Interviewer: The target is a TonB C-terminal domain-containing protein from unclassified candidate division NC10: MGRGAGDAGAGTGGASLAGVLRSIRTKIEQARIYPDAARREGIQGTVDLRFRIAADGSVEAMEILRSSGHRILDEASAQTIRRAAPYPRVPGWVRLPLSYRLDR

The starting binder is a nanobody: QVKLEESGGGLVQAGGSLRLSCAASERNFSQPWRAWFRQAPGAEREFVAVIDLNEGEPYYADSVKGRFTISRDNAKVTVYLQMNNLKREDTAVYFCAVGGEITLDDLRRSFDYWGQGTQVTVSS

Predicted starting complex, target first:
Amino acid sequence: MGRGAGDAGAGTGGASLAGVLRSIRTKIEQARIYPDAARREGIQGTVDLRFRIAADGSVEAMEILRSSGHRILDEASAQTIRRAAPYPRVPGWVRLPLSYRLDR
Amino acid sequence: QVKLEESGGGLVQAGGSLRLSCAASERNFSQPWRAWFRQAPGAEREFVAVIDLNEGEPYYADSVKGRFTISRDNAKVTVYLQMNNLKREDTAVYFCAVGGEITLDDLRRSFDYWGQGTQVTVSS
């Protein structure tokens, strides 16, 4: 349990962006599920999406910017983003790829 | 197409202060993120601070938190970086940038438009 030693500006506002983004990444990675049907059929791909976070941390909007080419992965990605809520608040859109790869 | 012009750089002694300005050619609320990055010789461009023009909420790199303040003017055309208690490691070219969304896999990819940069040199 460590606290950043570089916090010499106690009393200055502003959240650490790195910490907020890490929390969002962690929540999404923990919620990922490779769909069983996609795994059985060897379906792989990457979904590029963006979403907005509401004041209460829920997902208020989401758009797939680039489909994986497979609806099953696109839908799984959307479900992952909703399932990982609540999120720490970041104004505006948050964008990320979700990749589905099968090990050898 | 947004054009960005940084100003306010220069030579300053360690412990001193500078205020950088970034003027945008237009307001574009669909791309509300305004950021400062910096690049020291031989290094990659690194994040310094960002503000959302709509909400006004600032975020900082850990290395500058408590010393630097990002702000905006009322017209939301100019963004400022107030740099206090400057250190030799703050020496870099400072770039302002504009973006519409935060890209989780690489923050630098969050920004579509970049200024030409302004040199900040901190002497001992």

How does it sit?

Designer: Its CDR3 loop pairs backbone to backbone with the target strand at Trp93 and Arg95, setting binder Ile102 and Leu104 against a neighbouring helix. CDR1 and CDR2 meet the target loop around Pro91. Numbering is sequential along each chain, not an antibody scheme. All structures and outcomes here are computed predictions about the interface, not measurements.

Interviewer: What is the expected affinity change for tyrosine 59 to tryptophan with glycine 100 to tyrosine?

Designer: A decrease against the parent, meaning the best design so far. In CDR2, tryptophan keeps target Leu17 but trades Ala15 and Pro91 for Val20. Binder position 100 has no stable contact either way, though either edit could be responsible.

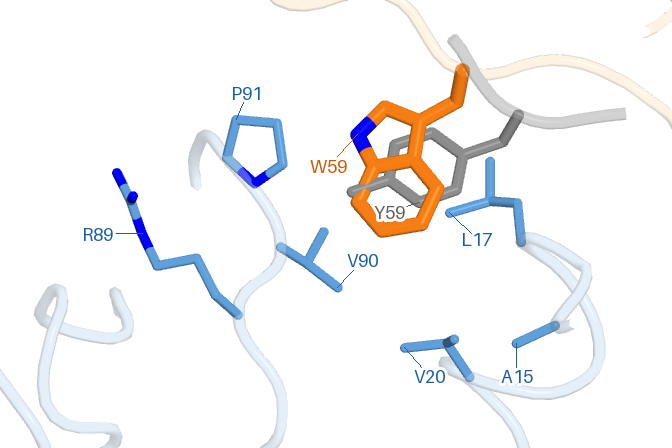
Tyrosine 59 to tryptophan, with the old side chain gray, the new one orange, and target residues including Leu17, Val20 and Pro91 blue. Here and below, any dashes link polar atoms that lie close in one sampled model; the text follows the consensus of the predictions, so the two can differ.

Interviewer: Does isoleucine 102 to threonine make the binder less effective?

Designer: Yes, far less, by prediction. Isoleucine rests against target Leu21 while its backbone bonds to the strand. With threonine, the binder cannot be placed reliably, suggesting that this spot needs a nonpolar side chain.

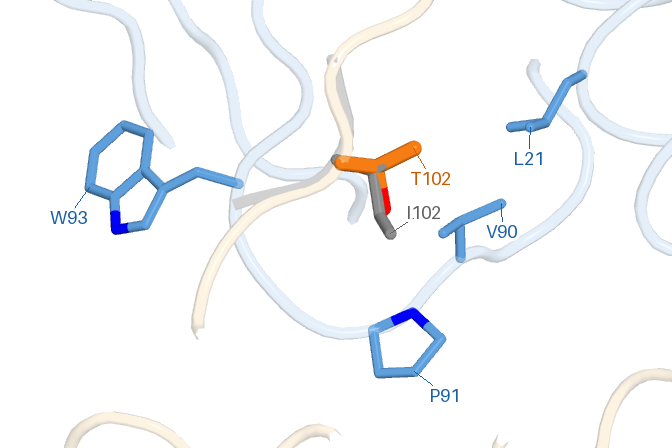
Isoleucine 102 to threonine, with target Leu21, Val90, Pro91 and Trp93.

Interviewer: Could aspartate 52 to threonine with isoleucine 102 to valine give a tighter hold?

Designer: No, a looser predicted hold. Valine preserves isoleucine's contacts, but threonine in CDR2 loses target Pro91, as does binder Glu55. Contacts with target Gly14 and Ala15 also go. Either edit may contribute.

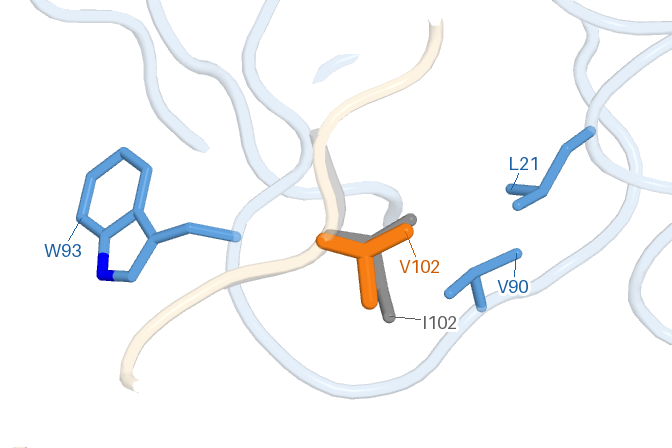
Isoleucine 102 to valine, with target Leu21, Val90 and Trp93.

Interviewer: What is expected from leucine 104 to isoleucine with leucine 107 to glutamine?

Designer: Lower predicted affinity. Isoleucine keeps the target strand but loses helix residues Leu21, Ile24 and Arg25, while glutamine, also in CDR3, swaps target Leu17 for Leu21. Leucine's shape may bridge helix and strand better, though the two effects are not separated.

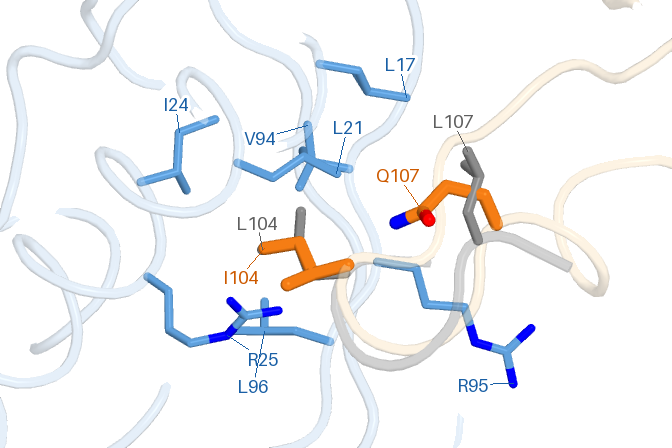
Leucine 104 to isoleucine and leucine 107 to glutamine, with target residues including Leu17, Leu21 and Val94.

Interviewer: Does asparagine 28 to aspartate with threonine 103 to isoleucine weaken binding?

Designer: No, predicted binding improves, and both edits carry forward. Binder position 28, in CDR1, has no lasting target contact, and 103, in CDR3, only grazes target Arg95 before and after. The contacts don't explain the gain.

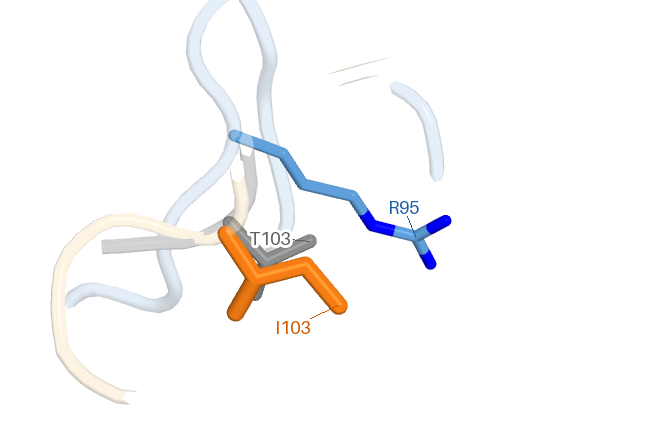
Threonine 103 to isoleucine, with target Arg95.

Interviewer: Could glutamate 57 to glutamine tighten the hold?

Designer: Yes, the modelled hold is tighter, and this becomes the parent. Yet this CDR2 residue eases off target Pro91, binder Phe47 leaves target Leu17, and binder Tyr59 loses a hydrogen bond to target Arg89's backbone. Removing the negative charge may help in a way the contacts don't show.

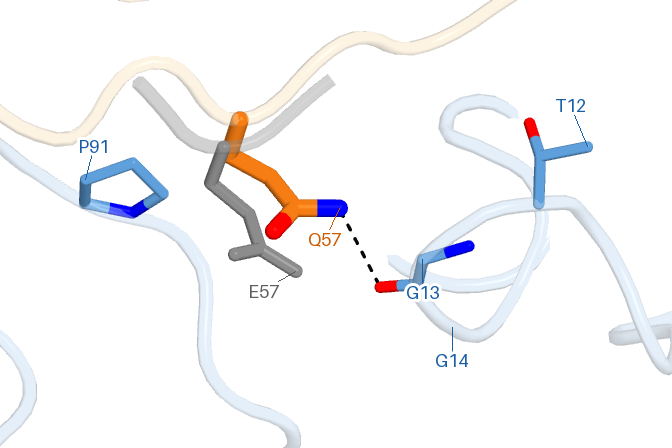
Glutamate 57 to glutamine, with target Thr12, Gly13, Gly14 and Pro91.

Interviewer: How should affinity change with glutamate 101 to tryptophan?

Designer: A large decrease is predicted. This CDR3 glutamate forms salt bridges with target Arg50 and Arg95. Tryptophan touches both, along with Trp93, but cannot pair with their charges. Lost charge or added bulk could be the cause.

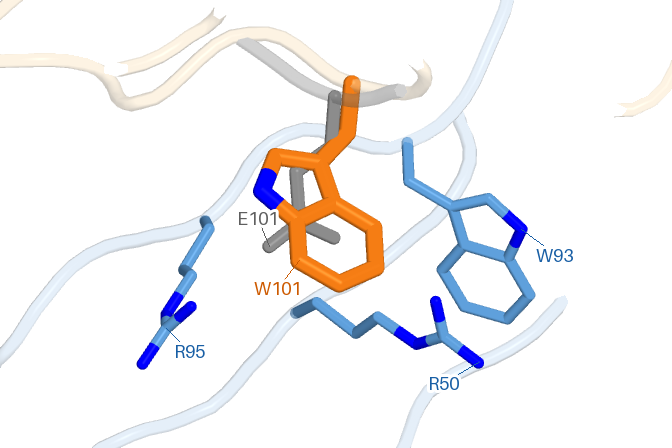
Glutamate 101 to tryptophan, with target Arg50, Trp93 and Arg95.

Interviewer: Does glutamate 101 to glutamine make the binder less effective?

Designer: No, it is predicted to be about equally effective, so the parent stays. Glutamine also loses both salt bridges, while still lying against target Trp93 and Arg95. Tryptophan's problem is therefore probably its bulk or lower polarity.

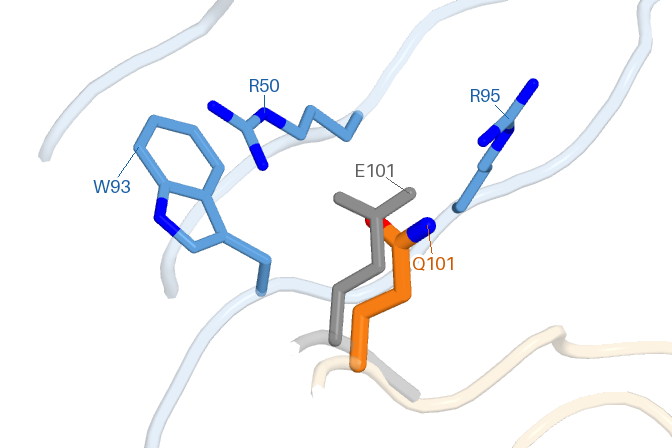
Glutamate 101 to glutamine, with target Arg50, Trp93 and Arg95.

Interviewer: Could aspartate 52 to glycine strengthen the grip?

Designer: No, the computed grip is looser. Glycine only brushes target Pro91, and binder Glu55 loses that contact, despite new contacts elsewhere. Covering the proline seems to take a side chain.

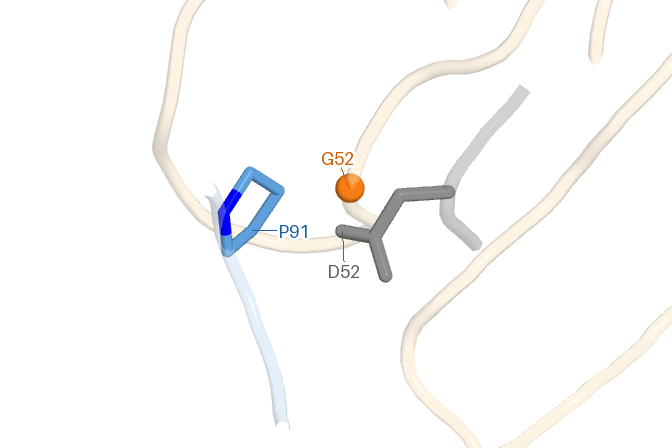
Aspartate 52 to glycine, with target Pro91.

Interviewer: What is the expected affinity change for leucine 107 to serine?

Designer: A steep predicted drop. Leucine lies against target Leu17, whereas small, polar serine finds no steady partner, and the binder shifts. That hydrophobic contact probably helps hold it in position.

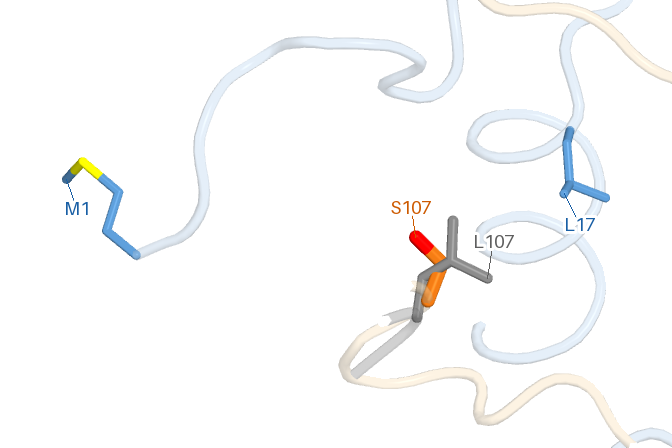
Leucine 107 to serine, with target Met1 and Leu17.

Interviewer: Does leucine 104 to phenylalanine with leucine 107 to arginine impair binding?

Designer: Yes, severely, in the prediction. The leucines cover a hydrophobic patch including target Leu17, Leu21 and Val94, and the variant has no trustworthy placement. A bulky ring, a charge beside nonpolar residues, or both could be responsible.

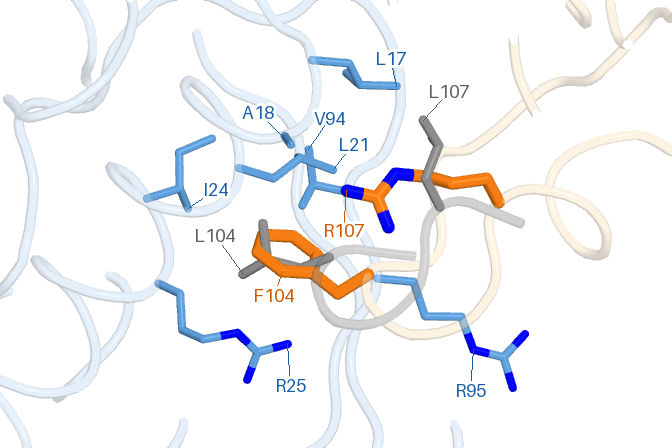
Leucine 104 to phenylalanine and leucine 107 to arginine, with target residues including Leu17, Leu21 and Val94.

Interviewer: Could glutamine 57 to threonine give a tighter hold?

Designer: No, the predicted hold stays similar, and glutamine remains. Threonine sits more fully against target Pro91, and the binder framework gains hydrogen bonds to target Ala15 and Ser16, without clear benefit. That fits the idea that neutrality matters more here than packing.

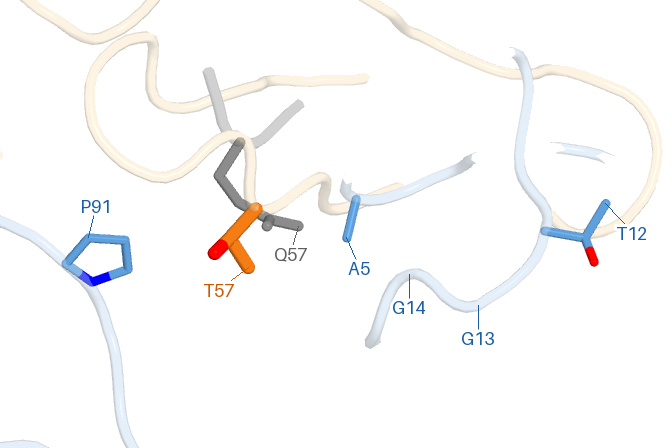
Glutamine 57 to threonine, with target residues including Gly14 and Pro91.

Interviewer: What should aspartate 52 to phenylalanine do to affinity?

Designer: An increase is predicted, and the edit joins the parent. The ring keeps target Pro91 and adds Gly92, although binder Glu55 loses its proline contact. Aromatic rings often stack well on proline, which may explain the advantage over aspartate and glycine.

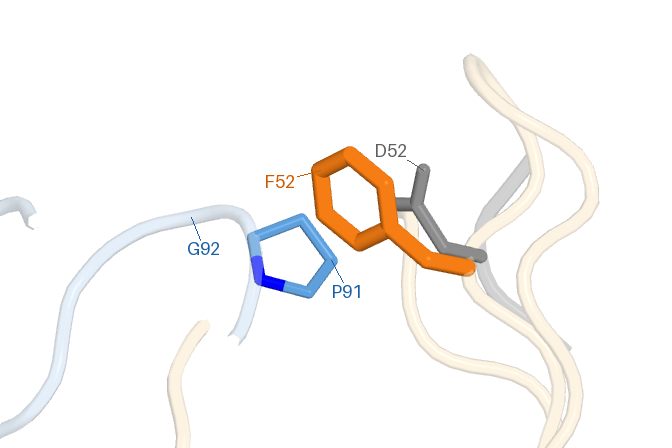
Aspartate 52 to phenylalanine, with target Pro91 and Gly92.

Interviewer: Does isoleucine 103 to valine make the binder less effective?

Designer: No, modelled binding is about equal, so isoleucine stays. Both merely skim target Arg95, so one carbon fewer probably matters little.

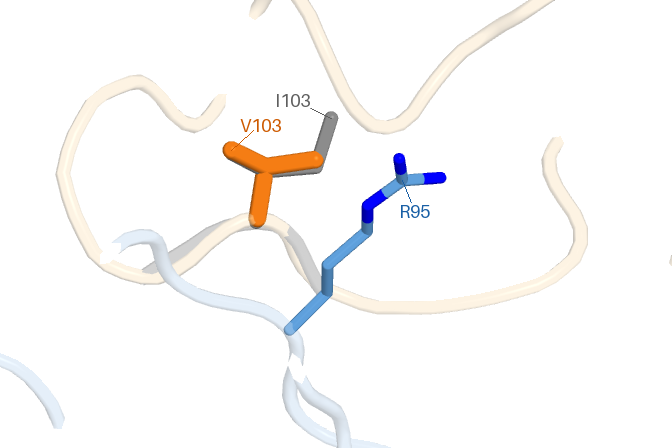
Isoleucine 103 to valine, with target Arg95.

Interviewer: Could tyrosine 59 to aspartate with isoleucine 102 to tyrosine tighten the hold?

Designer: No, a far looser hold is expected. In the parent, Tyr59 covers target Leu17, Val90 and Pro91, and binder Ile102 meets target Leu21. The variant has no dependable binding position. Charge on a nonpolar surface or crowding beside the strand could each explain that.

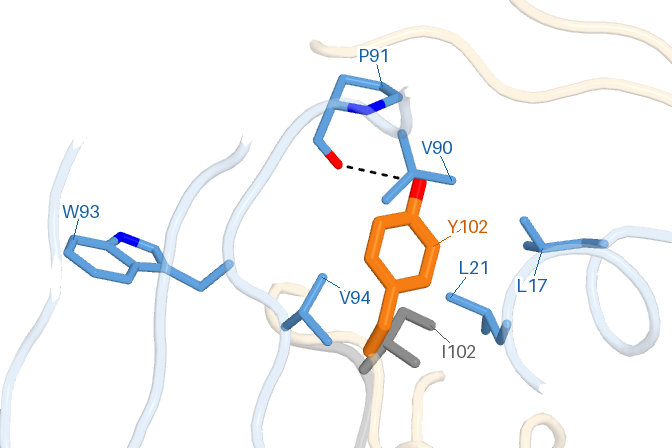
Isoleucine 102 to tyrosine, with target residues including Leu21, Trp93 and Val94.

Interviewer: What is the expected affinity change for tyrosine 59 to valine?

Designer: A large predicted decrease. Valine touches target Ser16 and Leu17 but loses Val90 and Pro91, and the binder moves. It appears too short to span helix and loop.

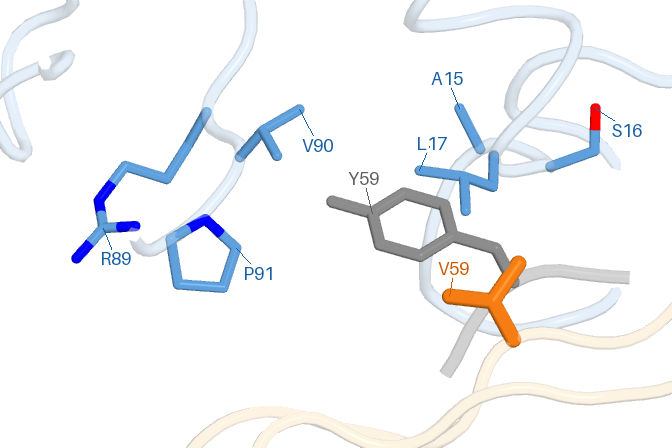
Tyrosine 59 to valine, with target residues including Ser16, Leu17, Val90 and Pro91.

Interviewer: Which design comes out best?

Designer: The one combining asparagine 28 to aspartate, aspartate 52 to phenylalanine, glutamate 57 to glutamine and threonine 103 to isoleucine. It has a confidently modelled interface and is predicted to bind far better than the start: QVKLEESGGGLVQAGGSLRLSCAASERDFSQPWRAWFRQAPGAEREFVAVIFLNEGQPYYADSVKGRFTISRDNAKVTVYLQMNNLKREDTAVYFCAVGGEIILDDLRRSFDYWGQGTQVTVSS

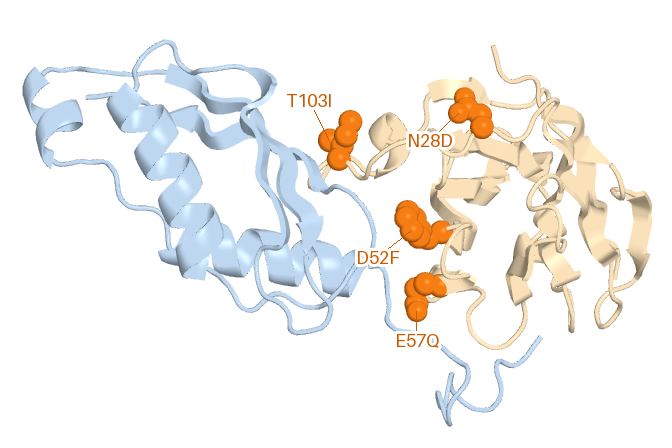
The whole final complex, with the target pale blue, the binder pale orange, and side chains that differ from the start as orange spheres.

Interviewer: What does this target want from a binder?

Designer: The predictions favor a CDR3 that pairs with the target strand and lays binder Ile102, Leu104 and Leu107 against the helix. Keep those aliphatic side chains. Small polar replacements at 102 or 107 cost heavily, and variants with bulkier or reshaped residues among the three also lose, though always alongside another edit.

Around target Pro91, they favor aromatic rings: binder Trp33, Phe52 and Tyr59, the last also reaching target Leu17. Avoid shrinking 52 or 59. Binder position 101 suits glutamate or glutamine but not tryptophan, 57 prefers a neutral polar residue to glutamate, and 103 accepts isoleucine or valine. Binder Glu55 and Asp105 form salt bridges with target Arg89 and Arg25 respectively, though no variant tests their worth.